Binder Design Against a DUF3106 Protein: Worked Problems

The target is a DUF3106 domain-containing protein from Alteromonadales, possibly shown here as a single domain.

Target sequence: MKIRFAFLSLFIVVRGAVAASELGPPEGVSEEDWKAYLNLKKDRKAMLKKRFENELRIAPPLPPWKKHPDHQSGSMFWRMGVGEEYLTDYFSVYLKYASDDELKAYKLKYPAPRGWQDWYKEN

Starting binder, the first incumbent: MSLFEIIKELLKYFYETKNYILYYIVYKIFKILAFLFGEGDEYDKFLKNNSDKIEDAKLFVYILFKKQ

Modelled complex:
Amino acid sequence: MKIRFAFLSLFIVVRGAVAASELGPPEGVSEEDWKAYLNLKKDRKAMLKKRFENELRIAPPLPPWKKHPDHQSGSMFWRMGVGEEYLTDYFSVYLKYASDDELKAYKLKYPAPRGWQDWYKEN
Amino acid sequence: MSLFEIIKELLKYFYETKNYILYYIVYKIFKILAFLFGEGDEYDKFLKNNSDKIEDAKLFVYILFKKQ
């Protein structure tokens, strides 16, 4: 109880201070490690965008309930390994980068069952 | 404020402050707690909305620990 309120109060104060000094690596992180992180992040993002353009746009991925129908939403399958990867690196990527027209056609072709409908909601 | 709302606020705070190690730790805790409390839908919604941030934190942790 008191710890939760203390975290929220500290959270607000630290957020303001960090916003004022956004430009360097975080405290305790070397410039070299920070640059390596930023480069890896950029390369990963570019790789996922290329995956959309070169693979997923051309052949849209089956949604999770079609790709692995034996694994319900919310199960541990989707929290690790190939299940998690499918959600984050394939299904999510298609939903993120597909045009409005492509998404409309995709959602019509693959209606979301109960447990998966939130994936089609924006926000 | 529910436990999962507090966890999500902590995750938001740790990401915004570039505390990606604590973000990753709290994320792993959230993943486990959502399973234990039968809140898989809360985890799935979070994963959908935060996959980029989760990946950022994973990459940061990998840089700091895999390199060394």

Everything below, structures and binding outcomes alike, is computed; none of these binders has been made or tested in a laboratory.

Problem: The first design makes one change, Phe60→Tyr, in the binder's helix 3. In the incumbent, Phe60 packs against the target's Val29, Trp34 and Tyr37. What does adding a hydroxyl to this ring do?

Solution: The design is predicted to bind far worse, and the incumbent stays. The model no longer places the binder with confidence, so no new contacts can be read. A likely reason is that the added polar group suits this mostly greasy, aromatic pocket poorly.

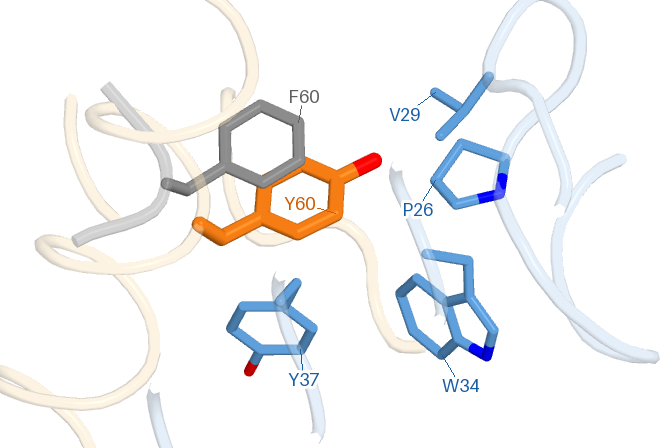
Close-up of Phe60→Tyr with the target's Pro26, Val29, Trp34 and Tyr37; the old side chain is gray, the new one orange and the target's residues blue. These views use one predicted model apiece and draw its polar contacts as dashes; a bond that most other predictions lack is treated as absent in the text.

Problem: The next design combines Lys18→Gln, Phe35→Tyr, Gly40→Asp and Leu59→Asp. Lys18, in a loop, hydrogen-bonds to the backbone of the target's Gly24 and packs on its Pro26 and Trp34. Phe35 packs on the target's Met76, Gly40 only grazes Gly74 and Arg79, and Leu59 lies against Tyr37, Leu40, Lys41 and Arg44.

Solution: Predicted binding is about the same, so the incumbent stays. Gln18 keeps only Pro26. Tyr35 adds Arg79 to Met76, while Asp40 and Asp59 form salt bridges with the target's Arg79 and Arg44. Elsewhere, Asp44 and Lys58 lose polar contacts. Gains and losses may roughly cancel, though the design cannot separate them.

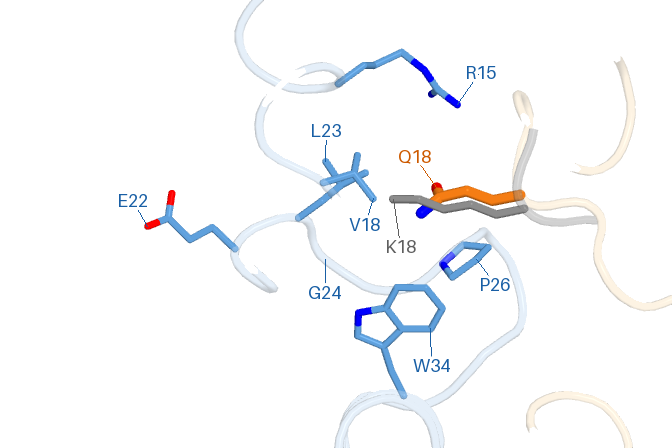
Close-up of Lys18→Gln with the target's Arg15, Val18, Glu22, Leu23, Gly24, Pro26 and Trp34.

Problem: Now Phe14→Tyr, Lys18→Leu, Asp44→Glu and Leu47→Pro are made together. Phe14 has no steady target contact. Lys18 touches Gly24, Pro26 and Trp34 as before, Asp44 hydrogen-bonds to the backbone of the target's Gly74, and Leu47, in helix 3, packs on its Leu87, Thr88 and Trp119.

Solution: By the model, this design is far less likely to bind, and it is dropped. No trustworthy placement remains to show new contacts. Proline commonly disrupts helices, so Leu47→Pro is a reasonable suspect, but the other changes cannot be cleared.

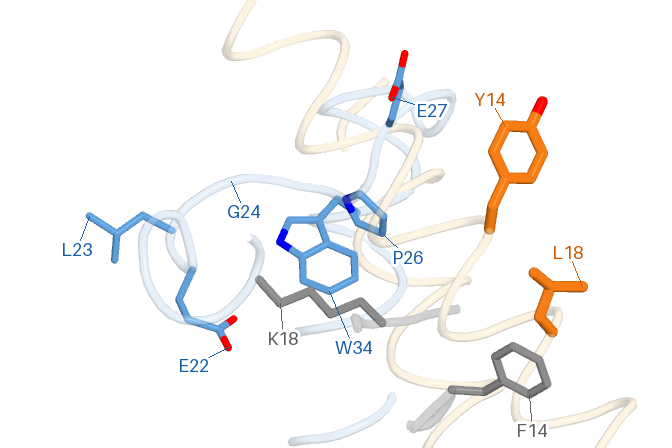
Close-up of Lys18→Leu and Phe14→Tyr, with the variant laid onto the earlier design's pose, and the target's Glu22, Leu23, Gly24, Pro26, Glu27 and Trp34.

Problem: Another design carries Ala34→Tyr, Gly40→Leu, Leu59→Val and Lys67→Gly. Ala34 grazes the target's Arg79, and Gly40 grazes Gly74 and Arg79. Leu59 packs on Tyr37, Leu40, Lys41 and Arg44, while Lys67 forms a salt bridge with the target's Asp33.

Solution: The design ranks worse, and the incumbent is kept. Tyr34 still only grazes Arg79, and Leu40 packs on Gly74. The smaller Val59 loses Arg44, and Gly67 has no side chain with which to keep the salt bridge. Those losses may explain the drop, but the changes are not tested singly.

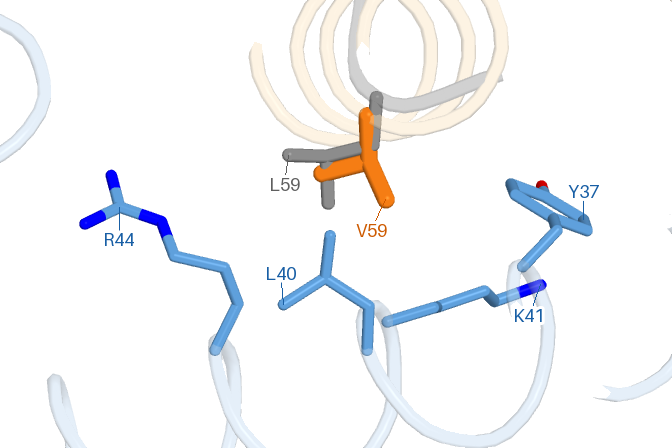
Close-up of Leu59→Val with the target's Tyr37, Leu40, Lys41 and Arg44.

Problem: This design has a single change, Leu47→Phe. Leu47 packs on the target's Leu87, Thr88 and Trp119. Does an aromatic ring serve better here?

Solution: It is predicted to bind better and becomes the incumbent, carrying Phe47 forward. Phe47 keeps the old neighbors and adds the target's Glu84. The improvement comes even though Lys31 and Lys58 lose their salt bridges with Glu84, and Lys48 its hydrogen bond to the backbone of Lys121. The larger greasy surface probably outweighs these losses.

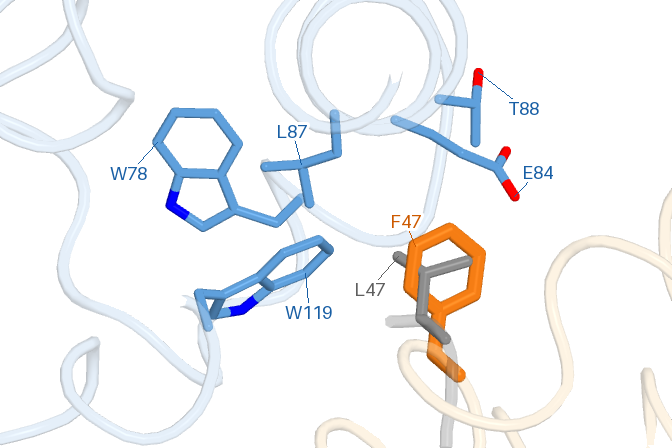
Close-up of Leu47→Phe with the target's Trp78, Glu84, Leu87, Thr88 and Trp119.

Problem: On the Phe47 incumbent, a design makes Tyr20→Phe, Tyr27→Arg, Tyr43→Phe and Phe60→Gly. Tyr20 packs on the target's Trp34 and Tyr37, Tyr27 grazes Glu84, Tyr43 packs on Arg79, and Phe60 sits against Val29, Trp34 and Tyr37.

Solution: Predicted binding is severely impaired, and nothing is carried forward. The modelled placement is too uncertain to interpret contact by contact. Phe60→Gly removes a whole aromatic side chain, a plausible major loss, yet the design does not isolate it.

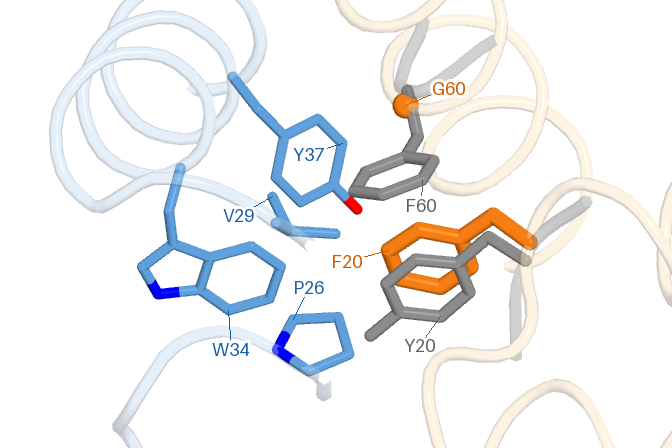
Close-up of Tyr20→Phe and Phe60→Gly, with the variant laid onto the earlier design's pose, and the target's Pro26, Val29, Trp34 and Tyr37.

Problem: Asp56→Leu is the only change here. In helix 3 of the incumbent, Asp56 packs on the target's Lys41 and forms a salt bridge with it; its backbone also hydrogen-bonds to the target's Tyr37.

Solution: The design ranks much worse, and Asp56 stays. The model finds no placement it trusts. Leucine cannot pair its side chain with the positive charge of Lys41, which may be part of the reason.

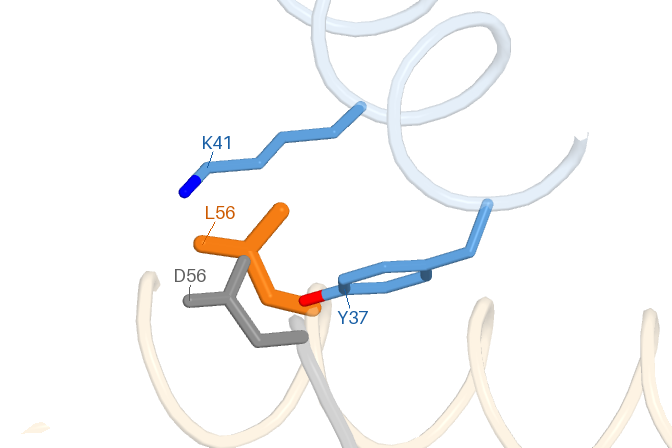
Close-up of Asp56→Leu with the target's Tyr37 and Lys41.

Problem: Lys67→Arg is tried alone, near the end of helix 3. Lys67 forms salt bridges with the target's Glu32 and Asp33. Arginine keeps the positive charge but is bulkier.

Solution: The model sees almost no difference, so the incumbent stays. Arg67 merely grazes the target's Ala36, with neither salt bridge retained. Those salt bridges therefore seem to contribute little to the prediction.

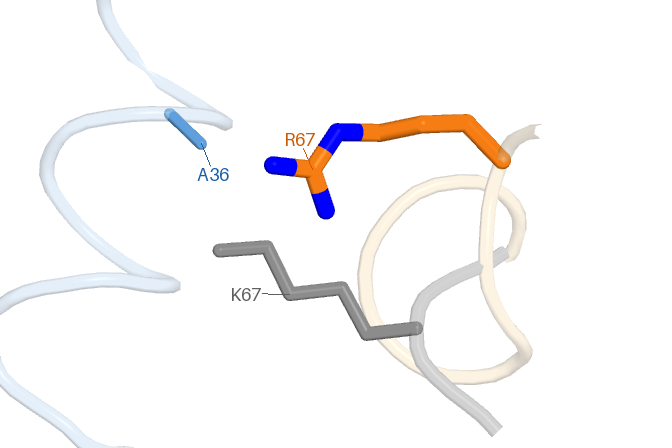
Close-up of Lys67→Arg, with the old binder laid onto the new pose, and the target's Ala36.

Problem: A design joins Leu3→Ile, Gly40→Asp, Phe47→Leu and Leu64→Lys. Leu3 has no steady target contact, and Gly40 grazes Gly74 and Arg79. Phe47 packs on Glu84, Leu87, Thr88 and Trp119, and Leu64 on the target's Asp33.

Solution: This one is less likely to bind, by the model, and is set aside. Asp40 gains a salt bridge with Arg79, and Lys64 one with Asp33, but Leu47 keeps only Trp119. Losing the larger aromatic surface is the likeliest cause, consistent with the earlier gain from Leu47→Phe.

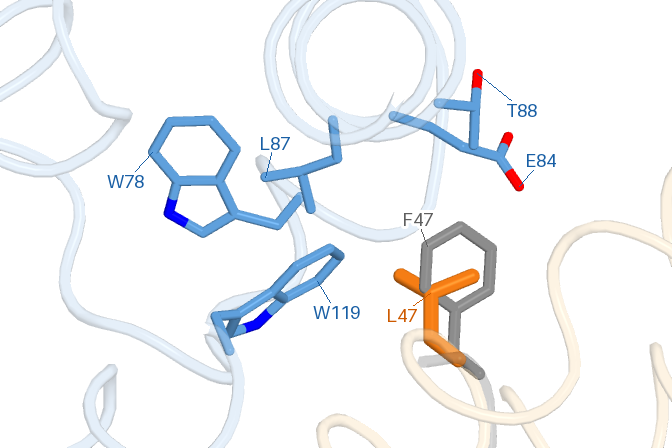
Close-up of Phe47→Leu with the target's Trp78, Glu84, Leu87, Thr88 and Trp119.

Problem: Ser51→Ile is a single change in helix 3. Ser51 has no steady contact with the target. What might a larger, greasy side chain do?

Solution: The change is predicted to improve binding, so Ile51 joins Phe47 in the new incumbent. Ile51 packs on the target's Thr88 and Trp119. Tyr13 and Thr17 also gain contacts with the target's Val14 and Val18, while Asp56 loses its contacts with Tyr37 and its salt bridge with Lys41. The new greasy contact is a probable source of the gain.

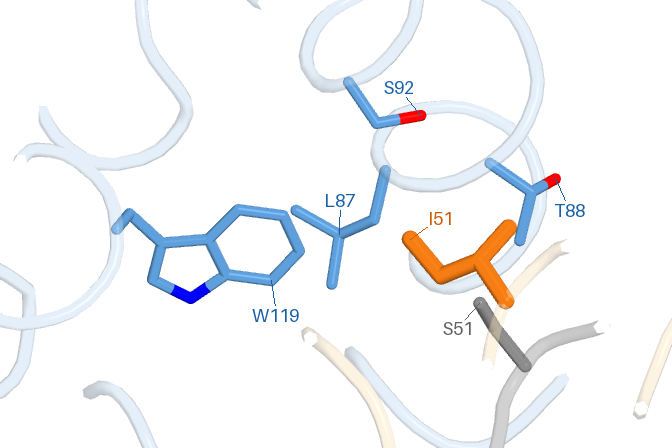
Close-up of Ser51→Ile with the target's Leu87, Thr88, Ser92 and Trp119.

Problem: The next design applies Asp44→Phe, Ile51→Lys, Glu55→Asp and Leu59→Phe. Asp44 hydrogen-bonds to the backbone of Gly74, and Ile51 packs on Thr88 and Trp119. Glu55 packs on the target's Arg44 and Thr88 and forms a salt bridge with Arg44. Leu59 covers Tyr37, Leu40, Lys41 and Arg44.

Solution: Predicted binding falls sharply, and the incumbent stands. The binder's pose shifts. Phe44 packs widely, reaching Trp78, Leu87, Trp116 and Trp119, but Lys51 touches only Ser92, Asp55 keeps just the salt bridge, and Phe59 loses Tyr37 and Lys41. More contact at one position evidently does not rescue the whole.

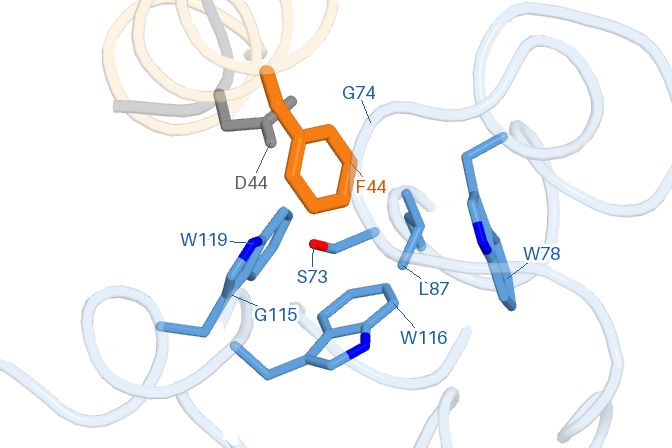
Close-up of Asp44→Phe with the target's Ser73, Gly74, Trp78, Leu87, Gly115, Trp116 and Trp119.

Problem: Here Tyr13→Lys, Ala34→Thr, Tyr43→Phe and Lys48→Leu come together. Tyr13 packs on the target's Val14 and hydrogen-bonds to its backbone. Ala34 grazes Arg79, Tyr43 packs on Arg79, and Lys48 packs on Asp118 and Trp119.

Solution: The design ranks better, and all of its changes enter the incumbent. Lys13 has no steady contact, but Thr34 hydrogen-bonds to Arg79. Phe43 and Leu48 keep their predecessors' neighbors. The contacts do not show which change helps; greasy Leu48 beside Trp119 is one possibility.

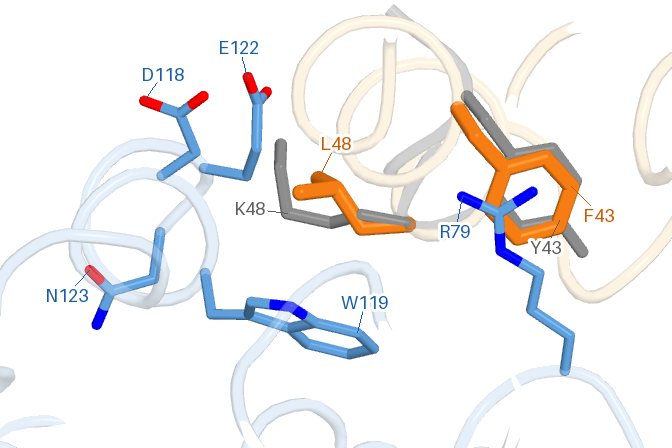
Close-up of Lys48→Leu and Tyr43→Phe with the target's Arg79, Asp118, Trp119, Glu122 and Asn123.

Problem: Consider Glu55→Trp, Lys58→Asn, Phe60→Leu and Lys67→Leu. Glu55 packs on Arg44 and Thr88 and forms a salt bridge with Arg44. Lys58 pairs with the target's Glu84, Phe60 packs on Val29, Trp34 and Tyr37, and Lys67 pairs with Asp33.

Solution: By the model, binding is far less likely, and the incumbent remains. Trp55 still packs on Arg44 but loses the salt bridge, Leu60 loses Val29, and Asn58 and Leu67 make no steady contact. Lost charge pairing and lost aromatic surface both fit the result, without being separable.

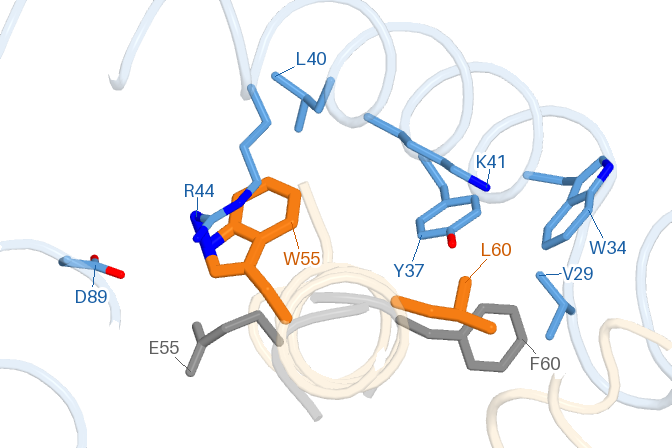
Close-up of Phe60→Leu and Glu55→Trp with the target's Val29, Trp34, Tyr37, Leu40, Lys41, Arg44 and Asp89.

Problem: This design has Phe35→Lys, Asp44→Lys, Phe47→Trp and Tyr62→Asn. Phe35 packs on Met76, Asp44 hydrogen-bonds to the backbone of Gly74, Phe47 packs on Glu84, Leu87, Thr88 and Trp119, and Tyr62 packs on the target's Leu40.

Solution: It is predicted to bind much worse and is rejected. Lys35 still touches Met76, and Lys44 switches to the backbone of Gly115. Trp47 loses Glu84, Asn62 loses Leu40, and nearby Ile51 loses Thr88 and Trp119. Tryptophan may be too large beside Ile51, but that remains a guess.

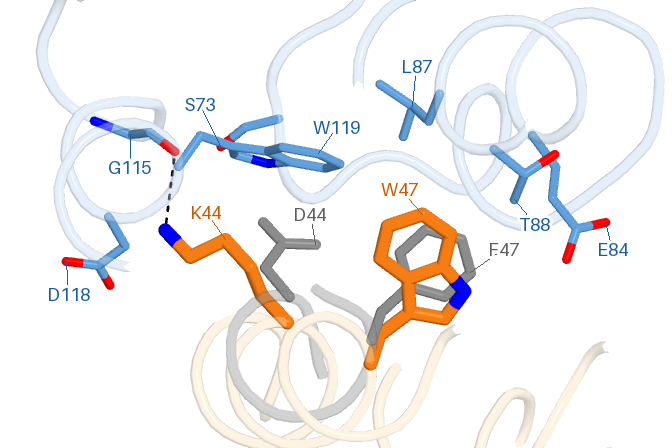
Close-up of Phe47→Trp and Asp44→Lys with the target's Ser73, Glu84, Leu87, Thr88, Gly115, Asp118 and Trp119.

Problem: Gly40→Asp now stands alone. Gly40 grazes the target's Gly74 and Arg79. Is a negative charge near Arg79 useful?

Solution: Predicted binding hardly moves, and the incumbent keeps Gly40. Asp40 only grazes Gly74 and forms no salt bridge here, although Phe35 gains packing on Arg79. With so little direct contact, a neutral result is unsurprising.

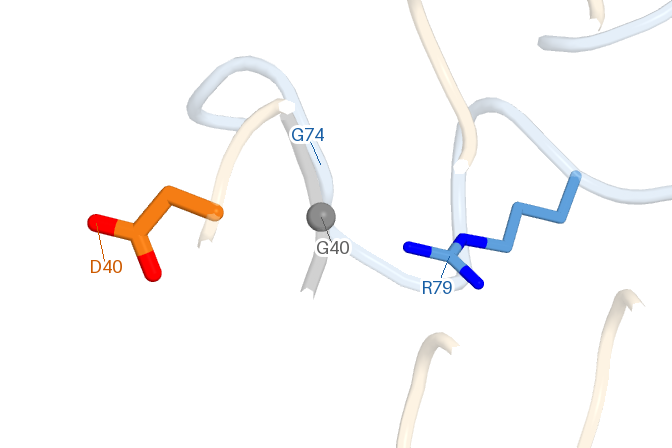
Close-up of Gly40→Asp with the target's Gly74 and Arg79.

Problem: A further design makes Tyr20→Phe, Leu48→Phe, Ile51→Gly and Glu55→Arg. Tyr20 packs on Trp34 and Tyr37, Leu48 on Asp118 and Trp119, and Ile51 on Thr88 and Trp119. Glu55 packs on Arg44 and Thr88 and pairs with Arg44.

Solution: The design ranks far worse, leaving the incumbent unchanged. Phe20 keeps its neighbors, and Phe48 trades Asp118 for Asn123. Gly51 loses its contacts, while Arg55 pairs with the target's Asp89 but brings a like charge close to Arg44. That repulsion and the lost greasy contact are plausible causes.

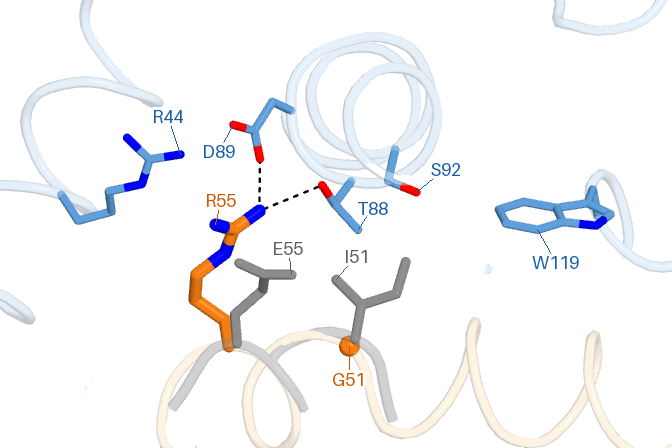
Close-up of Glu55→Arg and Ile51→Gly with the target's Arg44, Thr88, Asp89, Ser92 and Trp119.

The last incumbent is the overall best, predicted to bind far better than the start. It carries Tyr13→Lys, Ala34→Thr, Tyr43→Phe, Leu47→Phe, Lys48→Leu and Ser51→Ile.

Final binder: MSLFEIIKELLKKFYETKNYILYYIVYKIFKILTFLFGEGDEFDKFFLNNIDKIEDAKLFVYILFKKQ

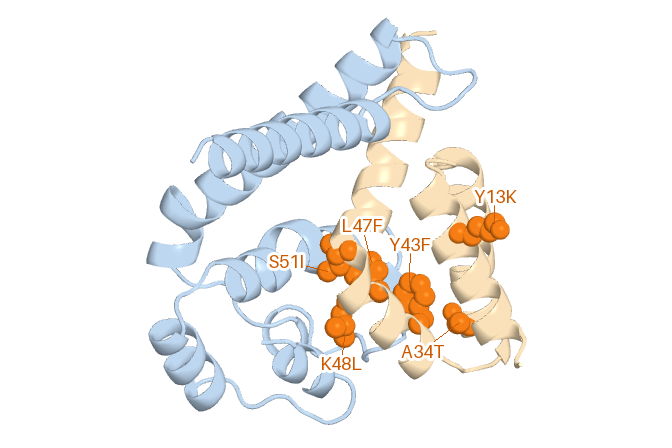
The whole final complex, with the target in pale blue, the binder in pale orange and the side chains that differ from the start as orange spheres.

What does this target want from a binder? The predictions favor helix 3 as the main contact surface. At position 60 they favor phenylalanine against Val29, Trp34 and Tyr37: tyrosine alone fails badly, and glycine and leucine appear only in failing combinations. At 47 they favor phenylalanine over leucine, and at 51 isoleucine over serine, both greasy side chains near Thr88 and Trp119. Proline or tryptophan at 47, and lysine or glycine at 51, occur only in much worse combinations.

Charge matters too, with less certainty. Glu55 faces Arg44, and every replacement tried there sits in a failing combination. Asp56 is best left alone, since leucine by itself is strongly disfavored, even though its contact with Lys41 is absent from the final model. Asp44, near Gly74, also looks worth keeping. Position 67 tolerates arginine for lysine, and position 40 tolerates aspartate for glycine. What to avoid, then, is polarity in the pocket around Phe60, loss of greasy surface near Trp119, and positive charge facing Arg44.